Designing an antibody Fv against a putative pterin-4-alpha-carbinolamine dehydratase

The target was a putative pterin-4-alpha-carbinolamine dehydratase from the Patescibacteria group, possibly one domain of a larger protein. The site was largely helical and took in both ends of the chain. All structures and binding effects described here came from computation, not experiment.

Target sequence: MKIHLTDKKCVACEGGIPPLTPDEIAVFQPQVSEWIVSKDGLSISRELTFKDFKEAVSFLNEVANVAEEEGHHPDINLHAFRKVSITLSTHAISGLSENDFIVAAKIDQLV

Starting Fv: VH: QVQLQQSGAELARPGASVKLSCKASGYTSSLSAMQWLKQRPGQGLEWIGAINANTGLTKFTQKFKDKATLTADKSSTTAYMQLSSLASEDSAVYYCARTNYKTNAFEYWGQGTTLTVSS VL: QAVVTQESALTTSPGETVTLTCRSSTGLDIGDYSVNWVQEKPDHLFTGLIGGTSKRVPGVPARFSGSLIGDKAALIITGAQTEDEAIYFCALRYNGVWVFGGGTKLTVL

Modelled complex:
Amino acid sequence: MKIHLTDKKCVACEGGIPPLTPDEIAVFQPQVSEWIVSKDGLSISRELTFKDFKEAVSFLNEVANVAEEEGHHPDINLHAFRKVSITLSTHAISGLSENDFIVAAKIDQLV
Amino acid sequence: QVQLQQSGAELARPGASVKLSCKASGYTSSLSAMQWLKQRPGQGLEWIGAINANTGLTKFTQKFKDKATLTADKSSTTAYMQLSSLASEDSAVYYCARTNYKTNAFEYWGQGTTLTVSS
Amino acid sequence: QAVVTQESALTTSPGETVTLTCRSSTGLDIGDYSVNWVQEKPDHLFTGLIGGTSKRVPGVPARFSGSLIGDKAALIITGAQTEDEAIYFCALRYNGVWVFGGGTKLTVL
């Protein structure tokens, strides 16, 4: 049964499996359409802008809760006091895994 | 433990505005942004939009983007929905609700606020 | 936006299995949505039953289950009871927006 990304849970991703191919990425990308795949196909990112610094930090705390619950953590950049950039990739395979898309979709629920 | 208490019934004239409230009590860290829904008599539910009180982010169905304004007061744990330029089709029961991220289900509902728009 | 279609009414009897269905008018696979099922009883008593397509809310009776069948989402009530007489809504979530169906009135006679 095909299940939406937000209804899945991250599983440990050990090295030795290949990263997602462009065709596999294309299956997930419509569910996380606000996220941009990097030119090398090895990460996805989204930028958000908030009203002020406190709201941006509050969002980061909510992202932290998602990341801790899933056991899969993004890179986070807060800049220009109210702009947040979130980047997801899977270190163990040097590229994208399904976990990156699961966390991206769950972060989108915070918006 | 989690409860959503909505403001009382409203009677309004066409062209006016009304502000509905939803006060949250109880807590769990897995709750979503506050969701708002509309139910006209004899009809199904329509999702209006949502507000995250912590981040100020809002989202709307296109139909309601210019009709509804969502705000929140974090100190009173109260969310608000203002409906503008009221017309007869805005007469409905309005609900606030939250999903639980663990189940992704609409587990928590307010009791509803009835809005009547009449001349 | 998407139109979500449900049966307007179904009738069943105590002890029978009844299946309520929900589909989208879009070109998307039903599995591309997060599916929710909500029960409404008089007076405007809403209870979340199923989230995440198949995940039962704790405290909801085990006779309620959710799944995908073909191009539809399904709420299955295995061994319906008289207190299950209610209106049942499905909701589909896509890209942060929920769309509710018109609801199915289930009568248990």

Binder residues are marked HC (heavy chain) or LC (light chain) and numbered sequentially along each chain; unmarked residues belong to the target. At the start, CDR-H2 lay against Phe50, Ser58, Phe59 and Glu62, CDR-H3 reached Glu69 and Gln109, and CDR-L1 met Lys2, His4 and Asp7. Each mutant was built from, and compared with, the best design so far, called the working design.

1. Swapping HC glycine 56 to leucine was predicted to impair binding severely. The glycine, in CDR-H2, had only grazed Glu55, and leucine found no stable contact. The loop may have had little room for a bulky side chain. Glycine stayed.

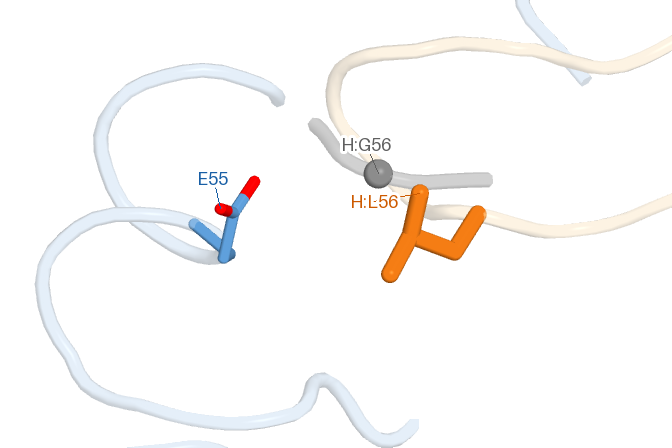
HC glycine 56 to leucine beside target Glu55, with the old side chain gray, the new one orange and target residues blue. These views use one predicted model apiece and draw its polar contacts as dashes; a bond that most other predictions lack is treated as absent in the text.

2. Changing LC serine 34 to leucine increased predicted affinity, and this became the working design. Serine, in CDR-L1, had rested against His4 and hydrogen-bonded to Asp7; leucine kept only the His4 contact, perhaps covering the ring better. Elsewhere, HC Lys59 gained a salt bridge with Glu34, though close to the like-charged Arg46, and HC Asn104 gained a hydrogen bond to Gln109.

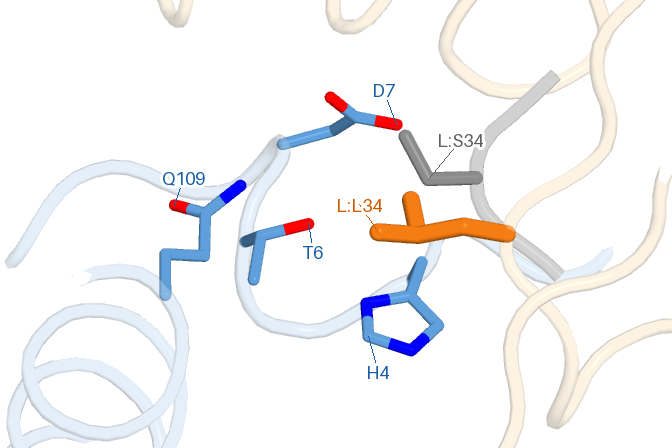
LC serine 34 to leucine, with target His4, Thr6, Asp7 and Gln109.

3. A mutant pairing HC asparagine 52 to threonine with LC leucine 34 to serine ranked far worse and was dropped. It could not be placed reliably on the target. HC Asn52, in CDR-H2, had hydrogen-bonded to Glu62 and the Leu110 backbone, a span threonine may be too short to bridge. The starting design had docked with serine at LC 34, making threonine the likelier cause of the lost pose.

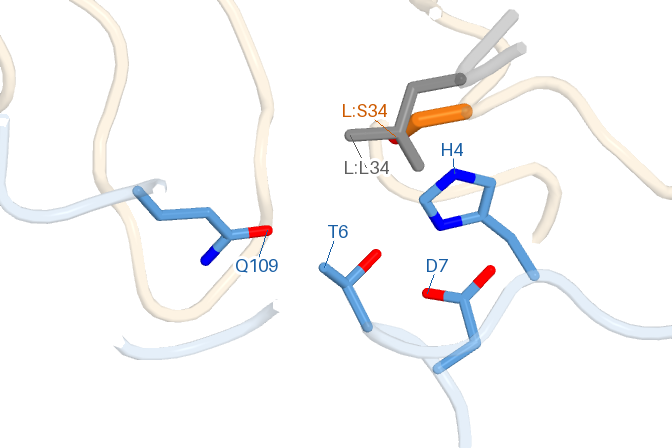
LC leucine 34 to serine, with target His4, Thr6, Asp7 and Gln109.

4. With HC threonine 103 to asparagine and LC arginine 93 to lysine, predicted affinity was essentially unchanged, so neither was kept. HC 103, in CDR-H3, had no lasting contact in either form. The arginine, in CDR-L3, had only brushed Asp108, Gln109 and Val111, so losing those contacts apparently cost little.

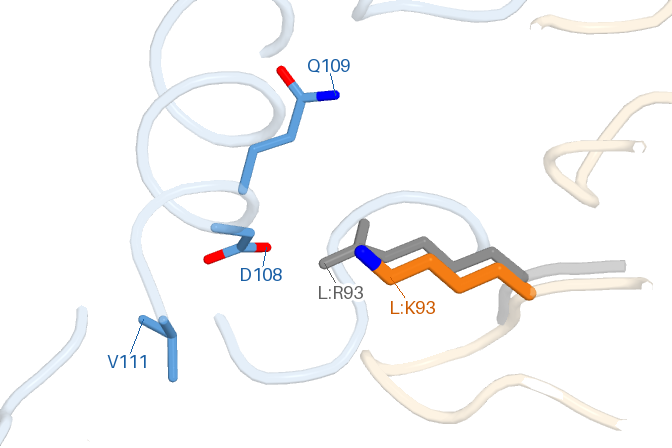
LC arginine 93 to lysine, with target Asp108, Gln109 and Val111.

5. Combining HC tyrosine 101 to isoleucine with HC asparagine 104 to arginine was computed to be highly unfavorable. No dependable pose emerged. In CDR-H3, the tyrosine had lain against Gln109 and hydrogen-bonded to its backbone, while the asparagine had bonded to Asp7 and Gln109. Either the lost ring or the long, charged arginine could have been responsible, and both swaps were discarded.

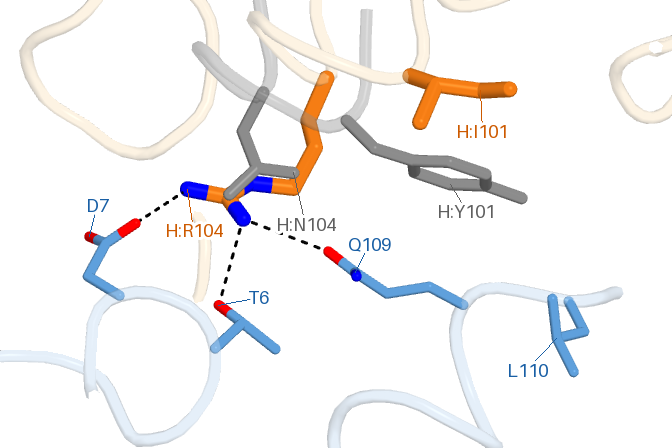
HC tyrosine 101 to isoleucine and HC asparagine 104 to arginine, with target Asp7, Gln109 and Leu110.

6. HC glycine 56 to tyrosine, together with HC tyrosine 101 to glutamine, was expected to reduce affinity sharply and was set aside. The binding arrangement became uncertain. This mutant both added bulk near Glu55 and removed the ring that had met Gln109, so the two effects could not be separated.

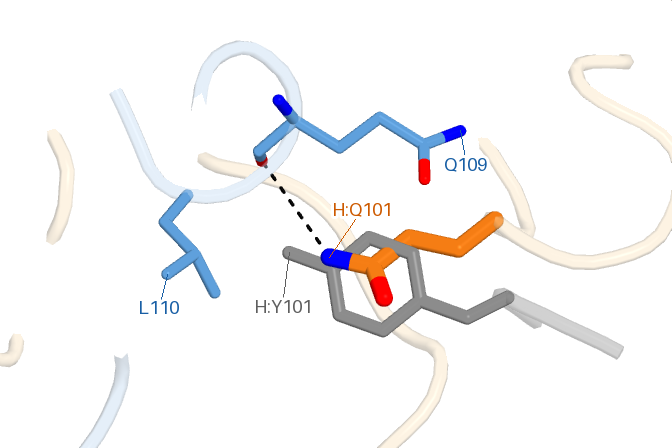
HC tyrosine 101 to glutamine, with target Gln109 and Leu110.

7. Swapping HC glycine 56 to lysine and LC aspartate 32 to tyrosine ranked much worse, and neither went forward. The model found no convincing placement. The aspartate, in CDR-L1, had formed a salt bridge with Lys2, hydrogen-bonded to Gln31 and nestled against Pro30 and Gln31. Tyrosine could not supply that charge, although the large residue at HC 56 was also a suspect.

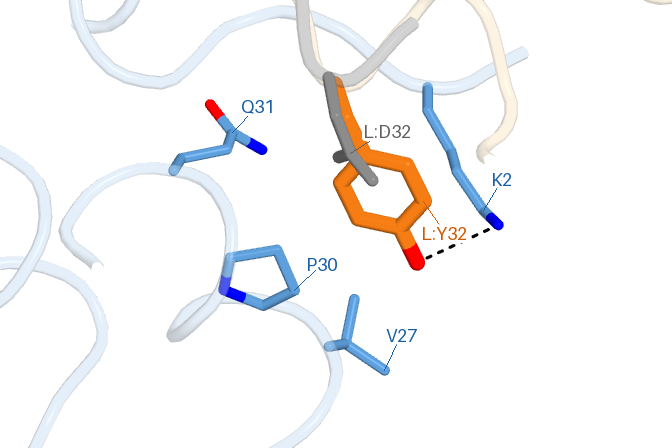
LC aspartate 32 to tyrosine, with target Lys2, Pro30 and Gln31.

8. On its own, LC aspartate 32 to glycine caused a large decrease in predicted affinity. Glycine merely skimmed His4 and Gln31, with neither the Lys2 salt bridge nor the Gln31 hydrogen bond. New contacts from CDR-H3 to Leu110 and Thr6 did not compensate, suggesting that the carboxylate was an anchor. Aspartate was retained.

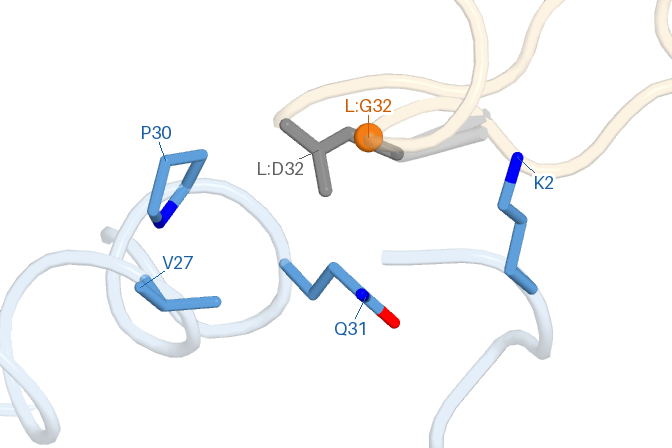
LC aspartate 32 to glycine, with target Lys2, Pro30 and Gln31.

9. HC asparagine 52 to tyrosine plus HC glycine 56 to phenylalanine was predicted to impair binding greatly, and the pair was rejected. No trustworthy pose remained. Two rings in CDR-H2 may have crowded the interface, and the amide that had linked Glu62 and Leu110 was gone.

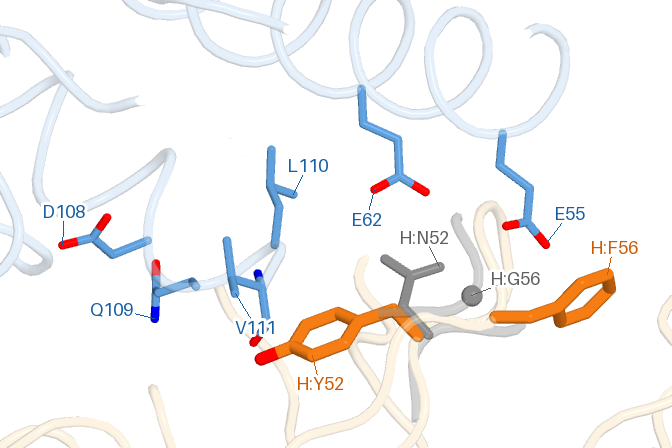
HC asparagine 52 to tyrosine and HC glycine 56 to phenylalanine, laid onto the earlier pose with target Glu55, Glu62 and Leu110.

10. The swap of HC leucine 57 to lysine was computed to be strongly unfavorable, so leucine stayed. This CDR-H2 residue had sat against Phe50, Phe59 and Val111, and with lysine the complex could not be modelled with confidence. Burying a charge in such a hydrophobic patch means stripping away its water, a likely source of the penalty.

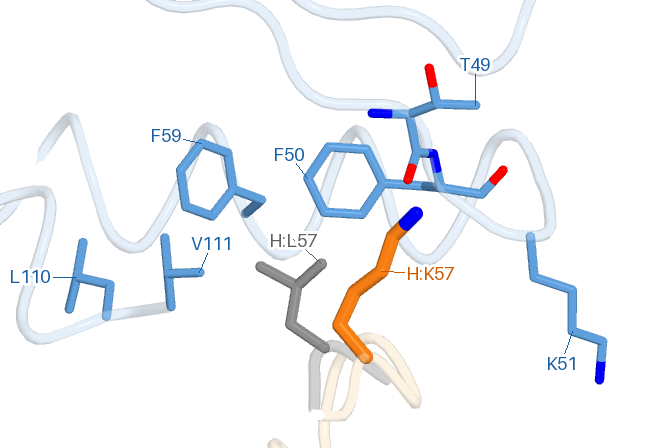
HC leucine 57 to lysine, laid onto the earlier pose with target Phe50, Phe59 and Val111.

11. Together, HC leucine 31 to isoleucine and HC alanine 33 to leucine were expected to enhance affinity, and both entered the working design. Neither CDR-H1 position had held a steady contact. Now isoleucine pressed against Glu62 and Leu110, while leucine lightly touched Gln109, Leu110 and Val111, plausibly filling space beside the target's C-terminus. HC Lys102 also regained a salt bridge with Glu69, although HC Asn104 lost its bond to Asp7.

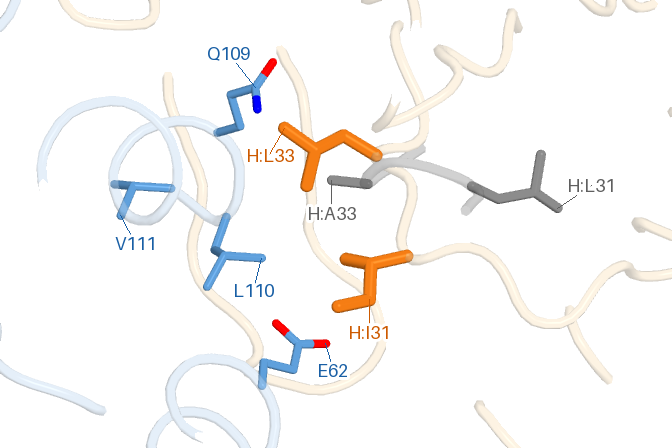
HC leucine 31 to isoleucine and HC alanine 33 to leucine, with the earlier binder laid onto the mutant's pose near target Glu62, Gln109, Leu110 and Val111.

12. Changing HC leucine 33 to threonine lowered predicted affinity, and leucine was kept. The shorter, more polar threonine grazed only Gln109, and HC Ile31 lost its packing against Glu62. This suggested that leucine contributed despite its light contacts, perhaps by supporting its neighbor.

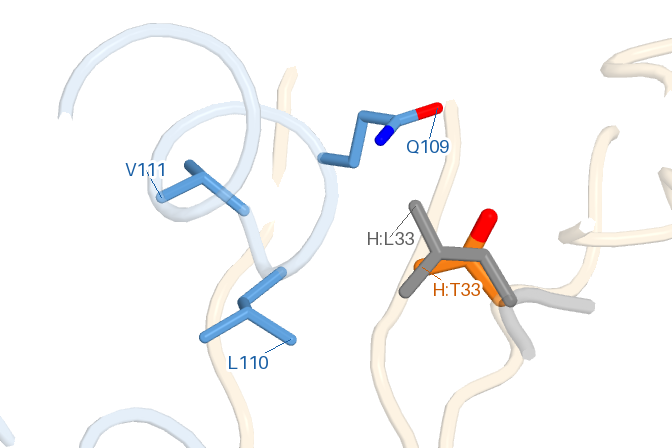
HC leucine 33 to threonine, with target Gln109, Leu110 and Val111.

13. LC tyrosine 33 to glutamate ranked far worse and was abandoned. Both side chains made only glancing contact with His4, so the local picture did not explain the result. Contacts vanished elsewhere, from HC Thr55 to Ser58, LC Lys55 to Asp7 and LC Arg93 to Asp108, hinting that this CDR-L1 ring helped position the binder.

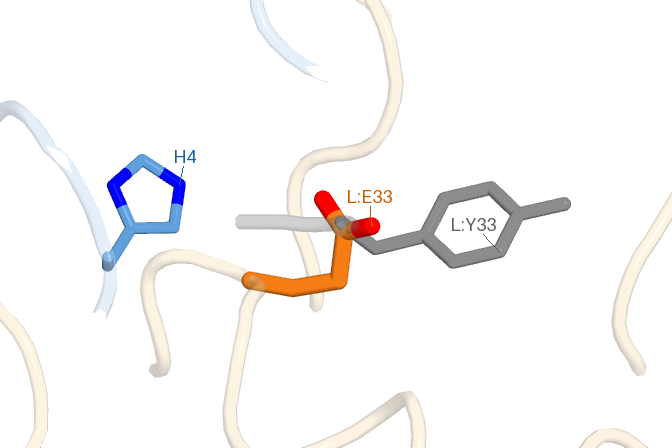
LC tyrosine 33 to glutamate, with target His4.

14. HC serine 32 to tyrosine with HC asparagine 100 to tyrosine was predicted to improve binding, giving a new working design. Neither position, in CDR-H1 and CDR-H3 respectively, contacted the target steadily before or after. HC Tyr101 shifted its packing from Gln109 to Leu110 and LC Arg93 gained a bond to Gln109, while light-chain contacts with Lys2 and Asp7 were lost. The rings may have braced the loops, but the contacts gave no clear explanation.

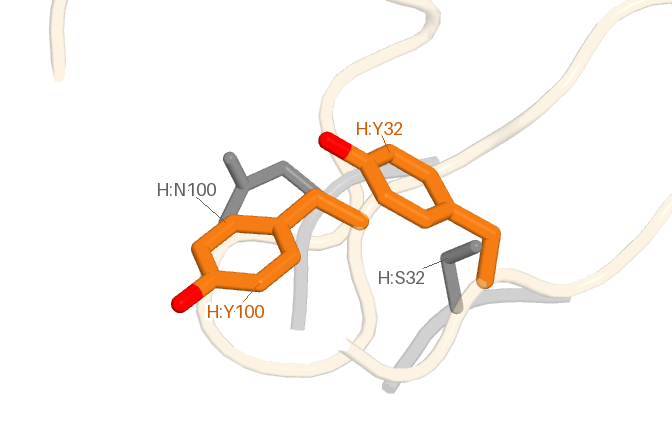
HC serine 32 to tyrosine and HC asparagine 100 to tyrosine, with no target residue near enough to draw.

15. Swapping HC glycine 56 to alanine and HC asparagine 104 to glutamine was computed to be neutral, and neither was adopted. Alanine settled against Glu55, suggesting that a methyl group fitted where larger side chains had not. Glutamine kept the hydrogen bond to Gln109 and added packing and a backbone bond there. More contacts did not mean a better rank.

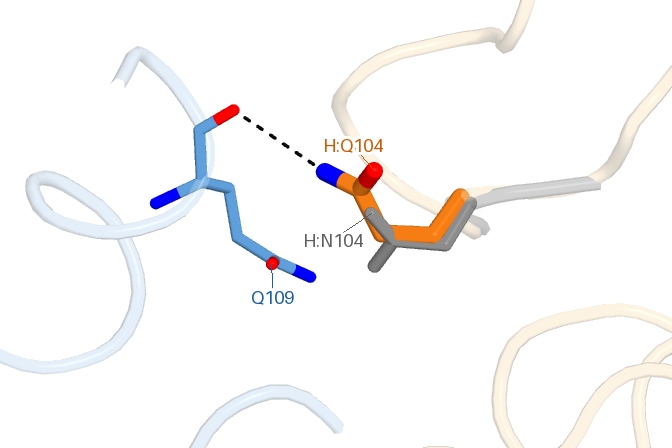
HC asparagine 104 to glutamine, with target Gln109.

16. With HC tyrosine 101 to serine and LC leucine 34 to alanine, predicted affinity fell steeply, and the working design stood. Serine lost the tyrosine's packing against Leu110 and scarcely reached Gln109, whereas alanine still met His4 and added a backbone hydrogen bond. The HC Lys102 bridge to Glu69 and the LC Asp32 contacts with Gln31 also disappeared. The missing ring was a plausible cause, though it was never tested alone.

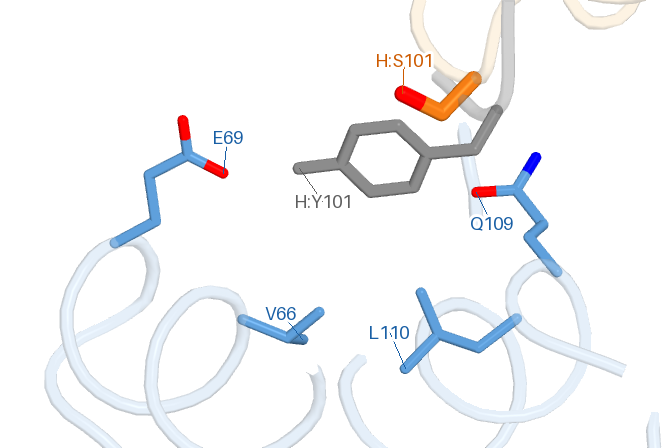
HC tyrosine 101 to serine, with target Glu69, Gln109 and Leu110.

17. HC alanine 53 to proline ranked about the same and was not kept. Neither residue engaged the target, and new packing of HC Leu33 against Leu110 brought no evident gain. CDR-H2 appeared to tolerate a more rigid backbone here.

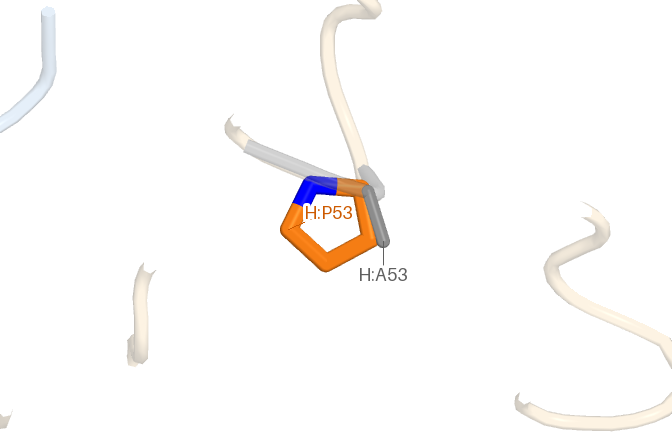
HC alanine 53 to proline, with no target residue within drawing range.

The best design overall was mutant 14, which ranked far better than the start and had a confidently predicted interface. It carried the new residues HC Ile31, HC Tyr32, HC Leu33, HC Tyr100 and LC Leu34.

Final Fv: VH: QVQLQQSGAELARPGASVKLSCKASGYTSSIYLMQWLKQRPGQGLEWIGAINANTGLTKFTQKFKDKATLTADKSSTTAYMQLSSLASEDSAVYYCARTYYKTNAFEYWGQGTTLTVSS VL: QAVVTQESALTTSPGETVTLTCRSSTGLDIGDYLVNWVQEKPDHLFTGLIGGTSKRVPGVPARFSGSLIGDKAALIITGAQTEDEAIYFCALRYNGVWVFGGGTKLTVL

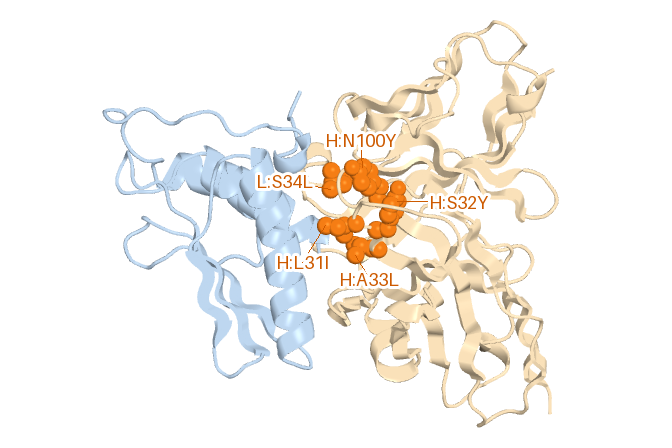
The final complex, with the target pale blue, the binder pale orange and side chains that differ from the start as orange spheres.

Against this target, the predictions favored hydrophobic side chains around the C-terminus and the nearby phenylalanines: HC Leu57 on Phe50, Phe59 and Val111, with HC Ile31, HC Leu33 and HC Tyr101 near Leu110. They also favored LC Leu34 against His4. Polar partners surrounded these contacts, notably LC Asp32 for Lys2 and Gln31, HC Asn52 and HC Asn54 for Glu62, HC Lys102 for Glu69, and an amide at HC 104 for Gln109. The evidence for HC 52 and HC 101 came only from paired swaps, and HC 54 and HC 102 were never varied. Tyrosines were preferred at LC 33 and, as a pair, at HC 32 and HC 100, despite little direct contact. The predictions argued against anything much larger than alanine at HC 56, lysine at HC 57, glutamate at LC 33, threonine at HC 33, and removing the carboxylate at LC 32.